# Designing a minibinder for a SWIM-type domain-containing protein

The target is a SWIM-type domain-containing protein from Morganellaceae.

Target sequence: MTFKLQALSSNKQDVYDVEVFEISGQVGVSCNCPANTFCKHIGALFTGKTGVIFPAELNNENDINSSVNLLQSSGLTKKYESLMTELDELKVEYKENTAAIKNELNNLCVPTI

Starting binder: GAEAELRRYRRMLRELAARILRETGDENLYGFVRHLAESVTPEEAPEAFRISLRILRNRHNSVFRRLQ

Here is the predicted structure of the unmutated complex.
């Protein structure tokens, strides 16, 4: 079973083929965009925020909803959410550590009294 | 018949899986395509092969082109 969707590029000049499938009990997703990896088009299906990337004029709404639901029911959406939480925590740590170091550098510029 | 066609698709899937592992080292894609070779129903077999080729093209385009 395969749902075939059409995704828009950011500049709306290109259309990519996105497929969400379940075959022999295995669920997956594929996109032919130039990223060749996990891309924002696939990410939109995991977040359910599909309206801009999967416009109604290019897609069957039932197929979009079935795709999102299949990813959720397979457990893939929970794994996505966990990985994105982990990534976000690393970004926050990097920002905080960077800011602390920059503050120390600024302190070199001002005499201590 | 249908049984002979299923056997042909299973053989094609096994061969594709072996080539994926040999040419790309992508163990996850290999495992998925190998699983399909052993588990597809007759109804699923053409779609499974098509999807396997599409994924290979999308993730390993140079290897896909050499299958031409």
């Amino acid at each position: 079973m395969t749902f075939k969707l059409q995704a828009l590029s950011s500049n709306k000049q290109d259309v990519y083929d996105v497929e969400v499938f379940e075959i022999s009990g295995q669920v997956g997703v594929s996109c032919n965009c130039p990223a060749n990896t996990f891309c924002k088009h696939i990410g939109a299906l995991f977040t359910g925020k599909t309206g801009v990337i999967f416009p109604a004029e290019l897609n069957n709404e039932n197929d979009i909803n079935s795709s999102v639901n299949l990813l959720q029911s397979s457990g893939l959406t929970k794994k996505y959410e966990s990985l994105m939480t982990e990534l976000d925590e690393l970004k926050v740590e990097y920002k905080e550590n960077t800011a602390a170091i920059k503050n120390e550098l600024n302190n070199l510029c001002v005499p201590t009294i | 018949g249908a049984e002979a066609e299923l056997r042909r698709y299973r053989r094609m899937l096994r061969e594709l899986a072996a080539r994926i592992l040999r040419e790309t080292g992508d163990e996850n894609l290999y495992g998925f395509v190998r699983h399909l070779a052993e588990s597809v129903t007759p109804e699923e077999a053409p779609e499974a092969f098509r999807i396997s080729l599409r994924i290979l093209r999308n993730r390993h385009n140079s290897v896909f082109r050499r299958l031409q």

Structures and outcomes here are computed rather than measured, with each effect reflecting how a predicted interface scores.

## 1. What does S39E do to the binder?

The mutant scores about level with the parent sequence, so S39 stays. Serine and glutamate both hydrogen-bond to target S24 through their own backbone, which probably explains why the side chain makes little difference.

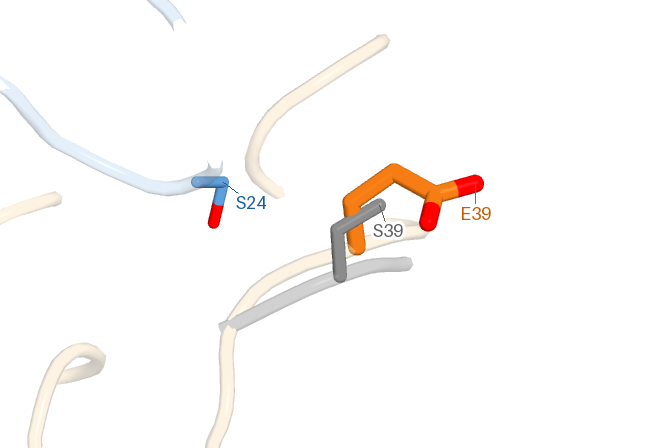
S39E beside target S24, with the old side chain gray, the new one orange and target residues blue. The close-ups each come from a single predicted structure, whose polar contacts are dashed; the text counts only contacts that most of the models share.

## 2. How does H35Y fare?

It is predicted to bind more tightly and becomes the parent sequence. Like histidine, tyrosine on this second helix hydrogen-bonds to the backbone of target S24 and rests against Q26. Its larger ring also lies against S24, and that extra coverage may account for the gain.

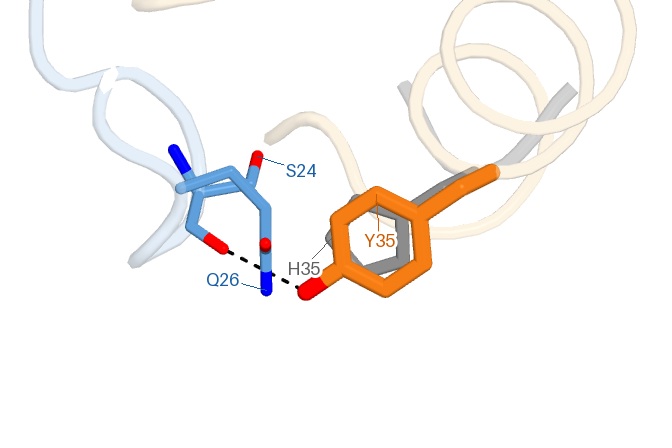
H35Y with target S24 and Q26.

## 3. What happens with F32N/Y35R?

This mutant scores far below the parent sequence and is dropped. Binder F32 lay against target F21 and Q26, and Y35 against S24 and Q26. With both rings replaced by polar side chains, no reliable complex is predicted, though the two swaps' effects cannot be separated.

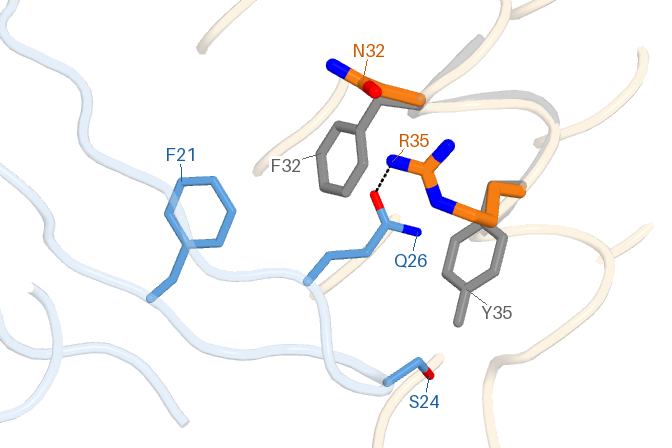
F32N/Y35R with target F21, S24 and Q26.

## 4. What is the effect of E47D?

Predicted binding is weaker, so E47 remains. This glutamate on the binder's third helix hydrogen-bonds to target T2, whereas aspartate only grazes T2 and I23. The charge is the same, which suggests that the missing carbon costs the side chain its reach.

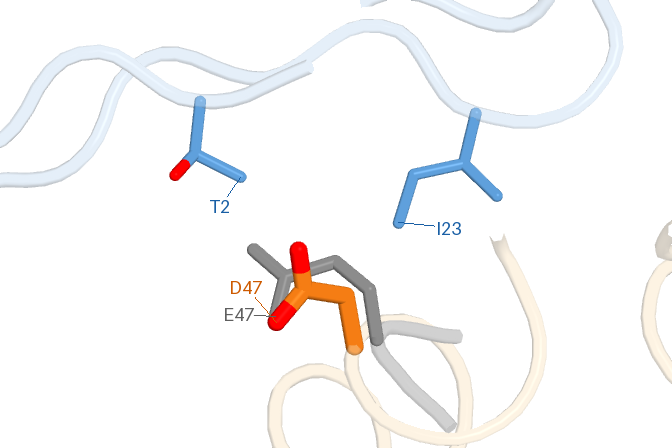
E47D with target T2 and I23.

## 5. How does Y35E compare?

The mutant scores well below the parent sequence, and tyrosine stays. Glutamate still touches target Q26 but gives up both the packing and the hydrogen bond at S24. A charged carboxylate seems a poor substitute for the ring, and it cannot donate a hydrogen bond as tyrosine's hydroxyl can.

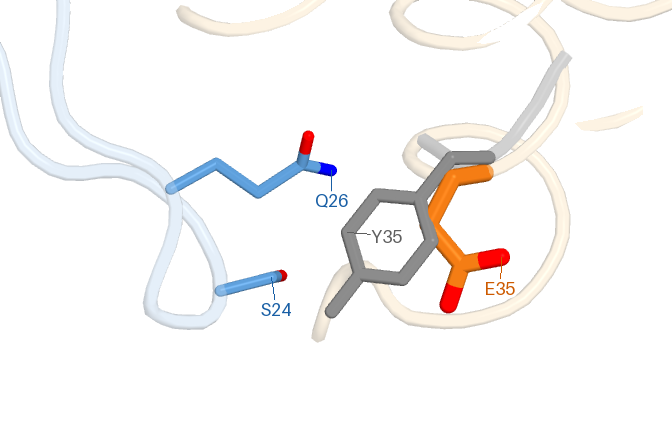
Y35E with target S24 and Q26.

## 6. What comes of E44D/A48L?

The pair is predicted to bind much more weakly and is discarded. Binder E44 lay against target I23 and S24, hydrogen-bonding to the side chain and backbone of S24, while A48 just brushed I23. The mutant has no dependable docking position. Aspartate may fall short, leucine may crowd the interface, or both.

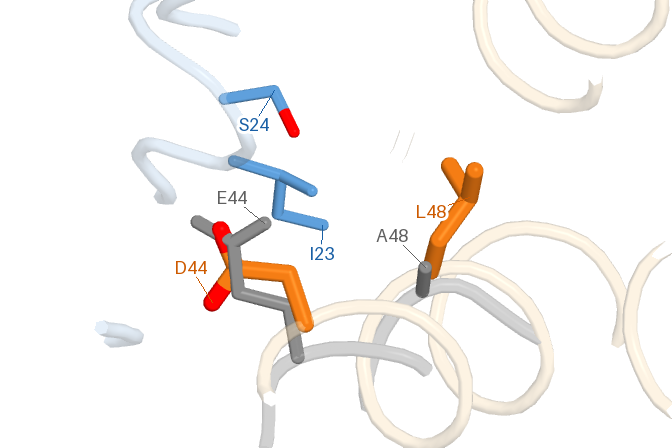
E44D/A48L with target I23 and S24.

## 7. Does I51V change anything?

The score is essentially unchanged, and I51 is retained. Valine on the binder's third helix meets target F21 and I23 just as isoleucine does. Either branched, nonpolar side chain appears able to cover this hydrophobic patch.

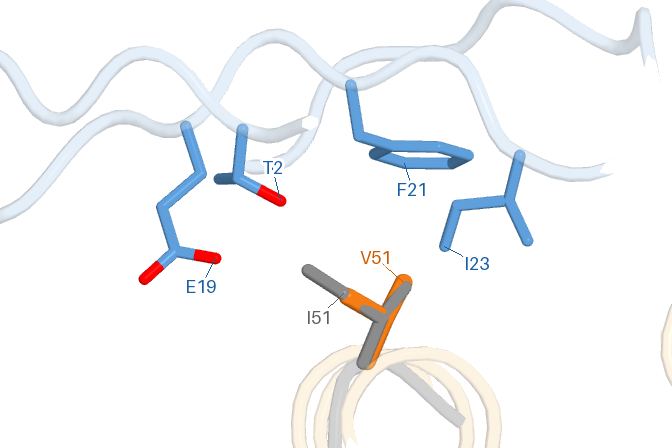
I51V with target T2, E19, F21 and I23.

## 8. How does E44Q/I51Y perform?

It scores far below the parent sequence and is set aside. Glutamine removes the charge from the binder residue that hydrogen-bonded to target S24, and tyrosine adds bulk where isoleucine fitted against F21 and I23. Either could be disruptive, but the predicted complex is too uncertain to show how.

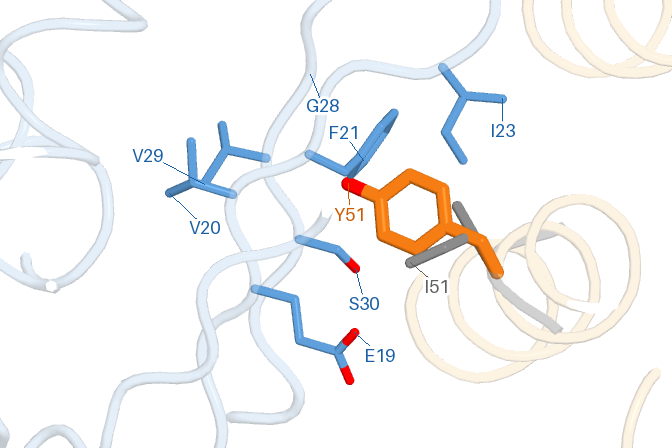
I51Y laid onto the earlier design's pose, with target E19, V20, F21, I23 and G28 to S30.

## 9. What does E47G do?

Predicted binding is much weaker, so glutamate stays, and the mutant's placement on the target is uncertain. Glycine has no side chain to hydrogen-bond to target T2, and its flexibility can loosen a helix. That second cost might explain why it fares worse than aspartate.

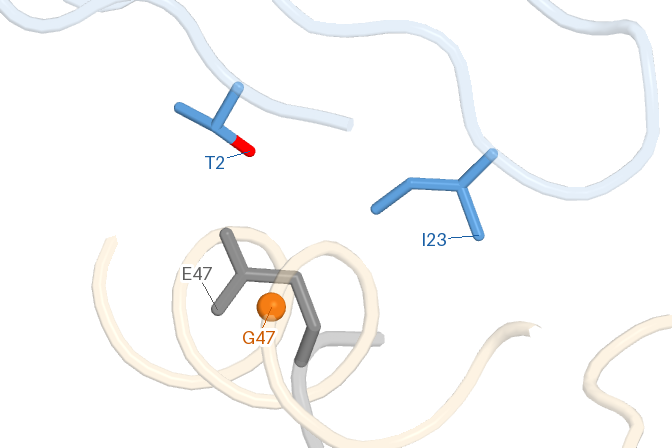
E47G laid onto the earlier design's pose, with target T2 and I23.

## 10. Where does Y35S/E44S land?

It lands below the parent sequence and is not kept. Binder S35 hydrogen-bonds to target Q26, but S44 makes no lasting contact, so neither position holds target S24 any longer. A new hydrogen bond from binder S39 to S24 apparently cannot make up for the two longer side chains.

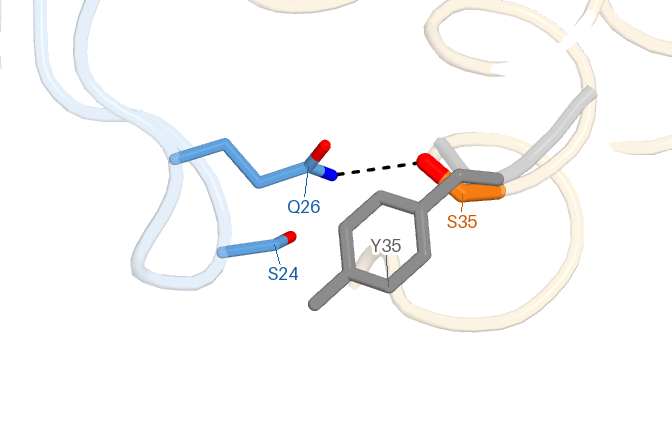
Y35S with target S24 and Q26.

## 11. What follows from F32K?

The mutant is predicted to bind far more weakly, and F32 remains. Phenylalanine on the second helix sat against target F21 and Q26, while the lysine version yields no trustworthy complex. A flexible, charged chain is probably ill suited to covering the aromatic ring of F21.

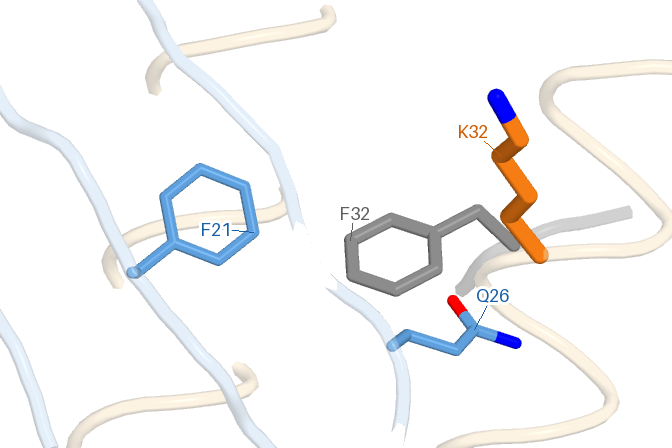
F32K with target F21 and Q26.

## 12. How does A48K/R50Y turn out?

The pair scores well below the parent sequence and is dropped, with no clear binding arrangement. Binder R50 formed a salt bridge with target E19, despite lying near the like-charged K4, and tyrosine cannot supply that charge. Lysine meanwhile puts a long, charged chain where A48 skimmed target I23. Either swap could be responsible.

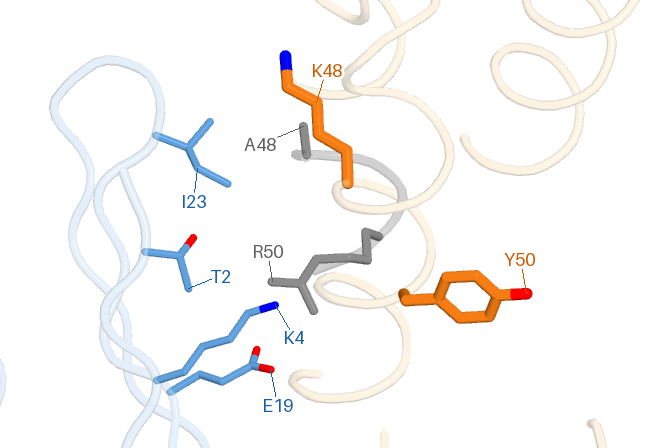
A48K/R50Y with target T2, K4, E19 and I23.

## 13. What happens with L36Y?

Predicted binding is much weaker, so leucine stays. Tyrosine on the second helix keeps leucine's contact with target I23 and adds one with S24, but binder F32 loses touch with target Q26. The bulkier ring may disturb its neighbours, although the contacts do not fully explain so large a drop.

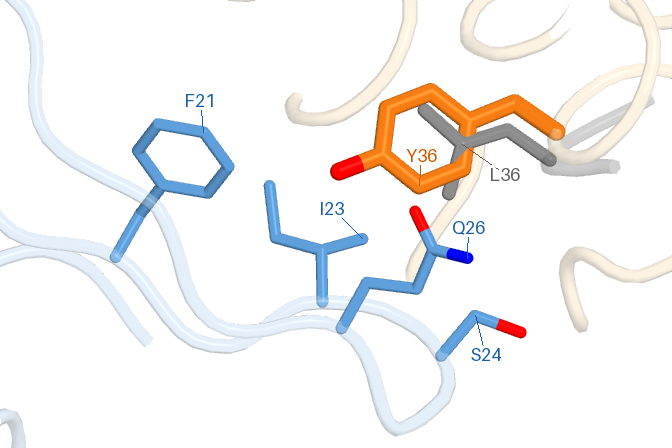
L36Y with target F21, I23, S24 and Q26.

## 14. What is the result of A48R?

This mutant scores far below the parent sequence and is discarded. Alanine made only glancing contact with target I23, yet with arginine no convincing complex emerges. Leucine and lysine here also appeared in low-scoring pairs, so the likeliest reading is that there is little room.

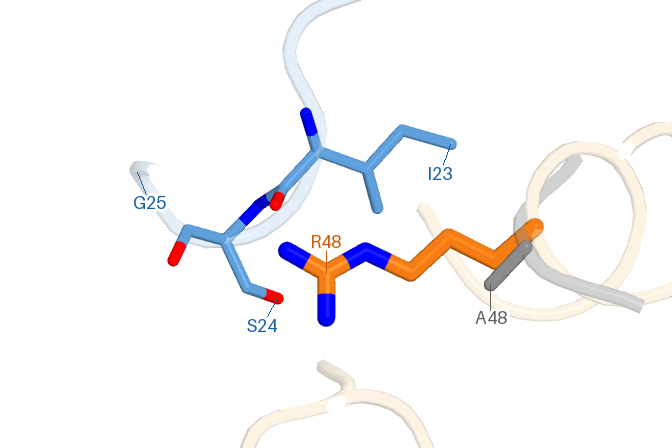
A48R laid onto the earlier design's pose, with target I23, S24 and G25.

## 15. How does R65V fare?

It scores above the parent sequence and takes its place. Arginine, near the binder's C-terminus, had no stable contact. Valine sits in a strand, pairs backbone to backbone with target V27 and nestles against L76. Its preference for strands and its nonpolar surface plausibly both help.

The binder also shifts. Its F32 gains a backbone hydrogen bond to target Q26, and its R54 bonds to the backbones of target D17 and S30, while its Y35 lets go of target S24.

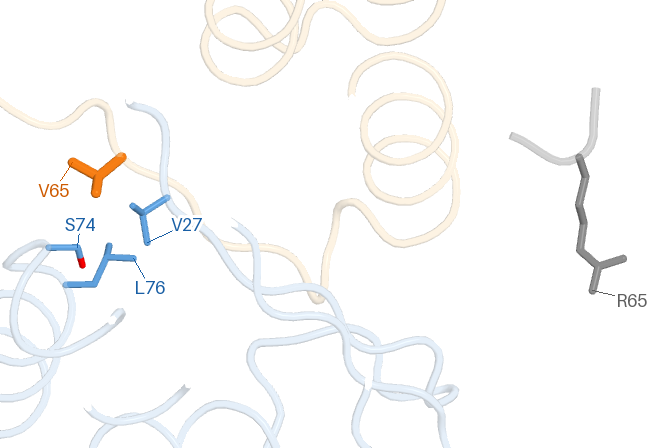
R65V with target V27, S74 and L76, the old binder laid onto the new pose.

## 16. What does L36A/H60N do?

The mutant is predicted to bind more tightly, and both swaps join the parent sequence. Alanine gives up leucine's contact with target I23 and only brushes Q26. In the binder's loop, asparagine rests on target N36 as histidine did. The contacts offer no clear explanation, and neither swap can be credited alone.

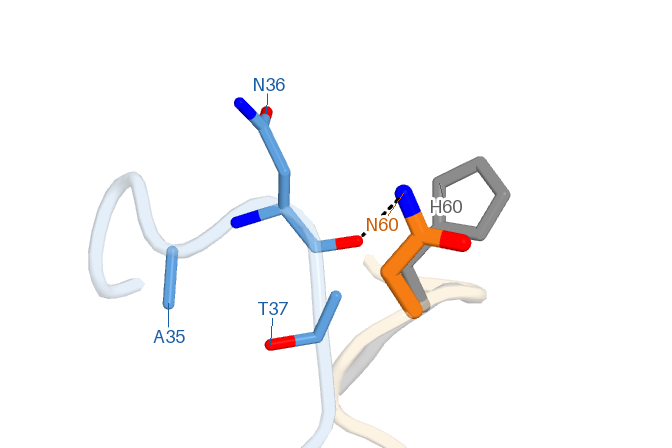
H60N with target A35, N36 and T37.

## 17. How does Y35L/R50A compare?

It scores far below the parent sequence and is not adopted. Leucine touches target Q26 as tyrosine does, but alanine loses the salt bridge to E19, and binder I51 slips away from target I23. The lost charge pair is a plausible cause, though the swaps are not tested separately.

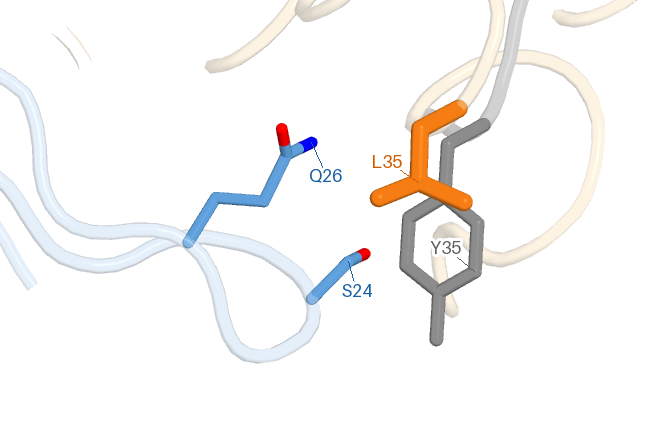
Y35L with target S24 and Q26.

## 18. What comes of N61G/V65R?

Predicted binding is much weaker, and both swaps are dropped. In the binder's loop, N61 paired with the backbone of target C31, hydrogen-bonded to the backbones of C33 and A35, and lay against C31, A35 and C39. Glycine keeps none of this. Arginine loses valine's hold on target V27 and L76, merely grazing P34 as the binder shifts. The tail seems to lose two anchors at once.

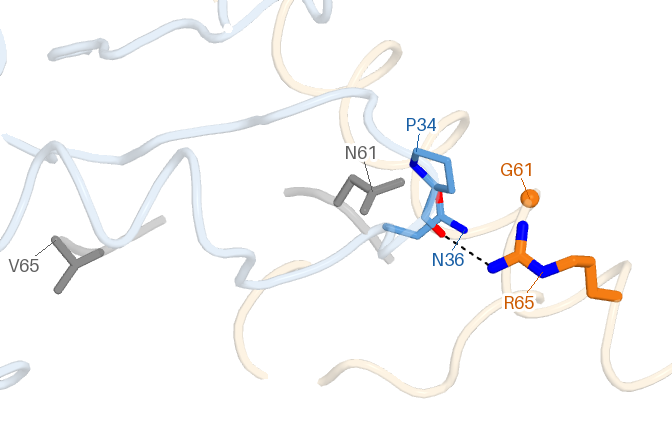
N61G/V65R with target P34 and N36, the old binder laid onto the new pose.

## What does this target want from a binder?

The best design is mutant 16, which carries H35Y/L36A/H60N/R65V. It scores far above the starting binder, and its interface is predicted with confidence.

Final binder: GAEAELRRYRRMLRELAARILRETGDENLYGFVRYAAESVTPEEAPEAFRISLRILRNRNNSVFVRLQ

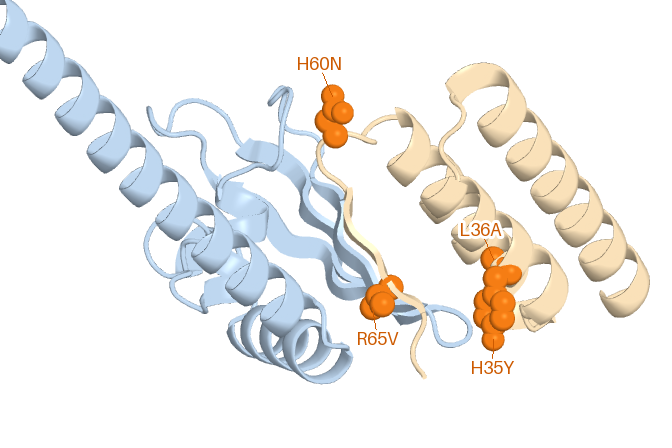
The final complex, with the target pale blue, the binder pale orange and side chains that differ from the start as orange spheres.

The predictions favor nonpolar cover for target F21 and I23, supplied by binder F32, I51 and I55, with valine also tolerated at 51. Tyrosine is the best residue tried at binder 35, beside target Q26. Binder 48 appears to need a small side chain, and alanine suits 36, at least alongside N60.

Around that patch, they favor long polar side chains: binder E47 reaching target T2, E44 bonding to S24, and R50 and R54 forming salt bridges with E19. The evidence is firmest for E47, since E44 and R50 change only in pairs and R54 is never swapped.

They also favor a tail that extends the target's sheet. Binder N61, V63, V65 and L67 pair with the backbones of target C31, V29, V27 and G25, and the two valines lie against target L76. Of these positions, only 65 is tested alone, and valine there scores above arginine.

On the binder, the predictions argue against lysine at 32, glutamate at 35, tyrosine at 36, a shortened side chain at 47 and a long one at 48.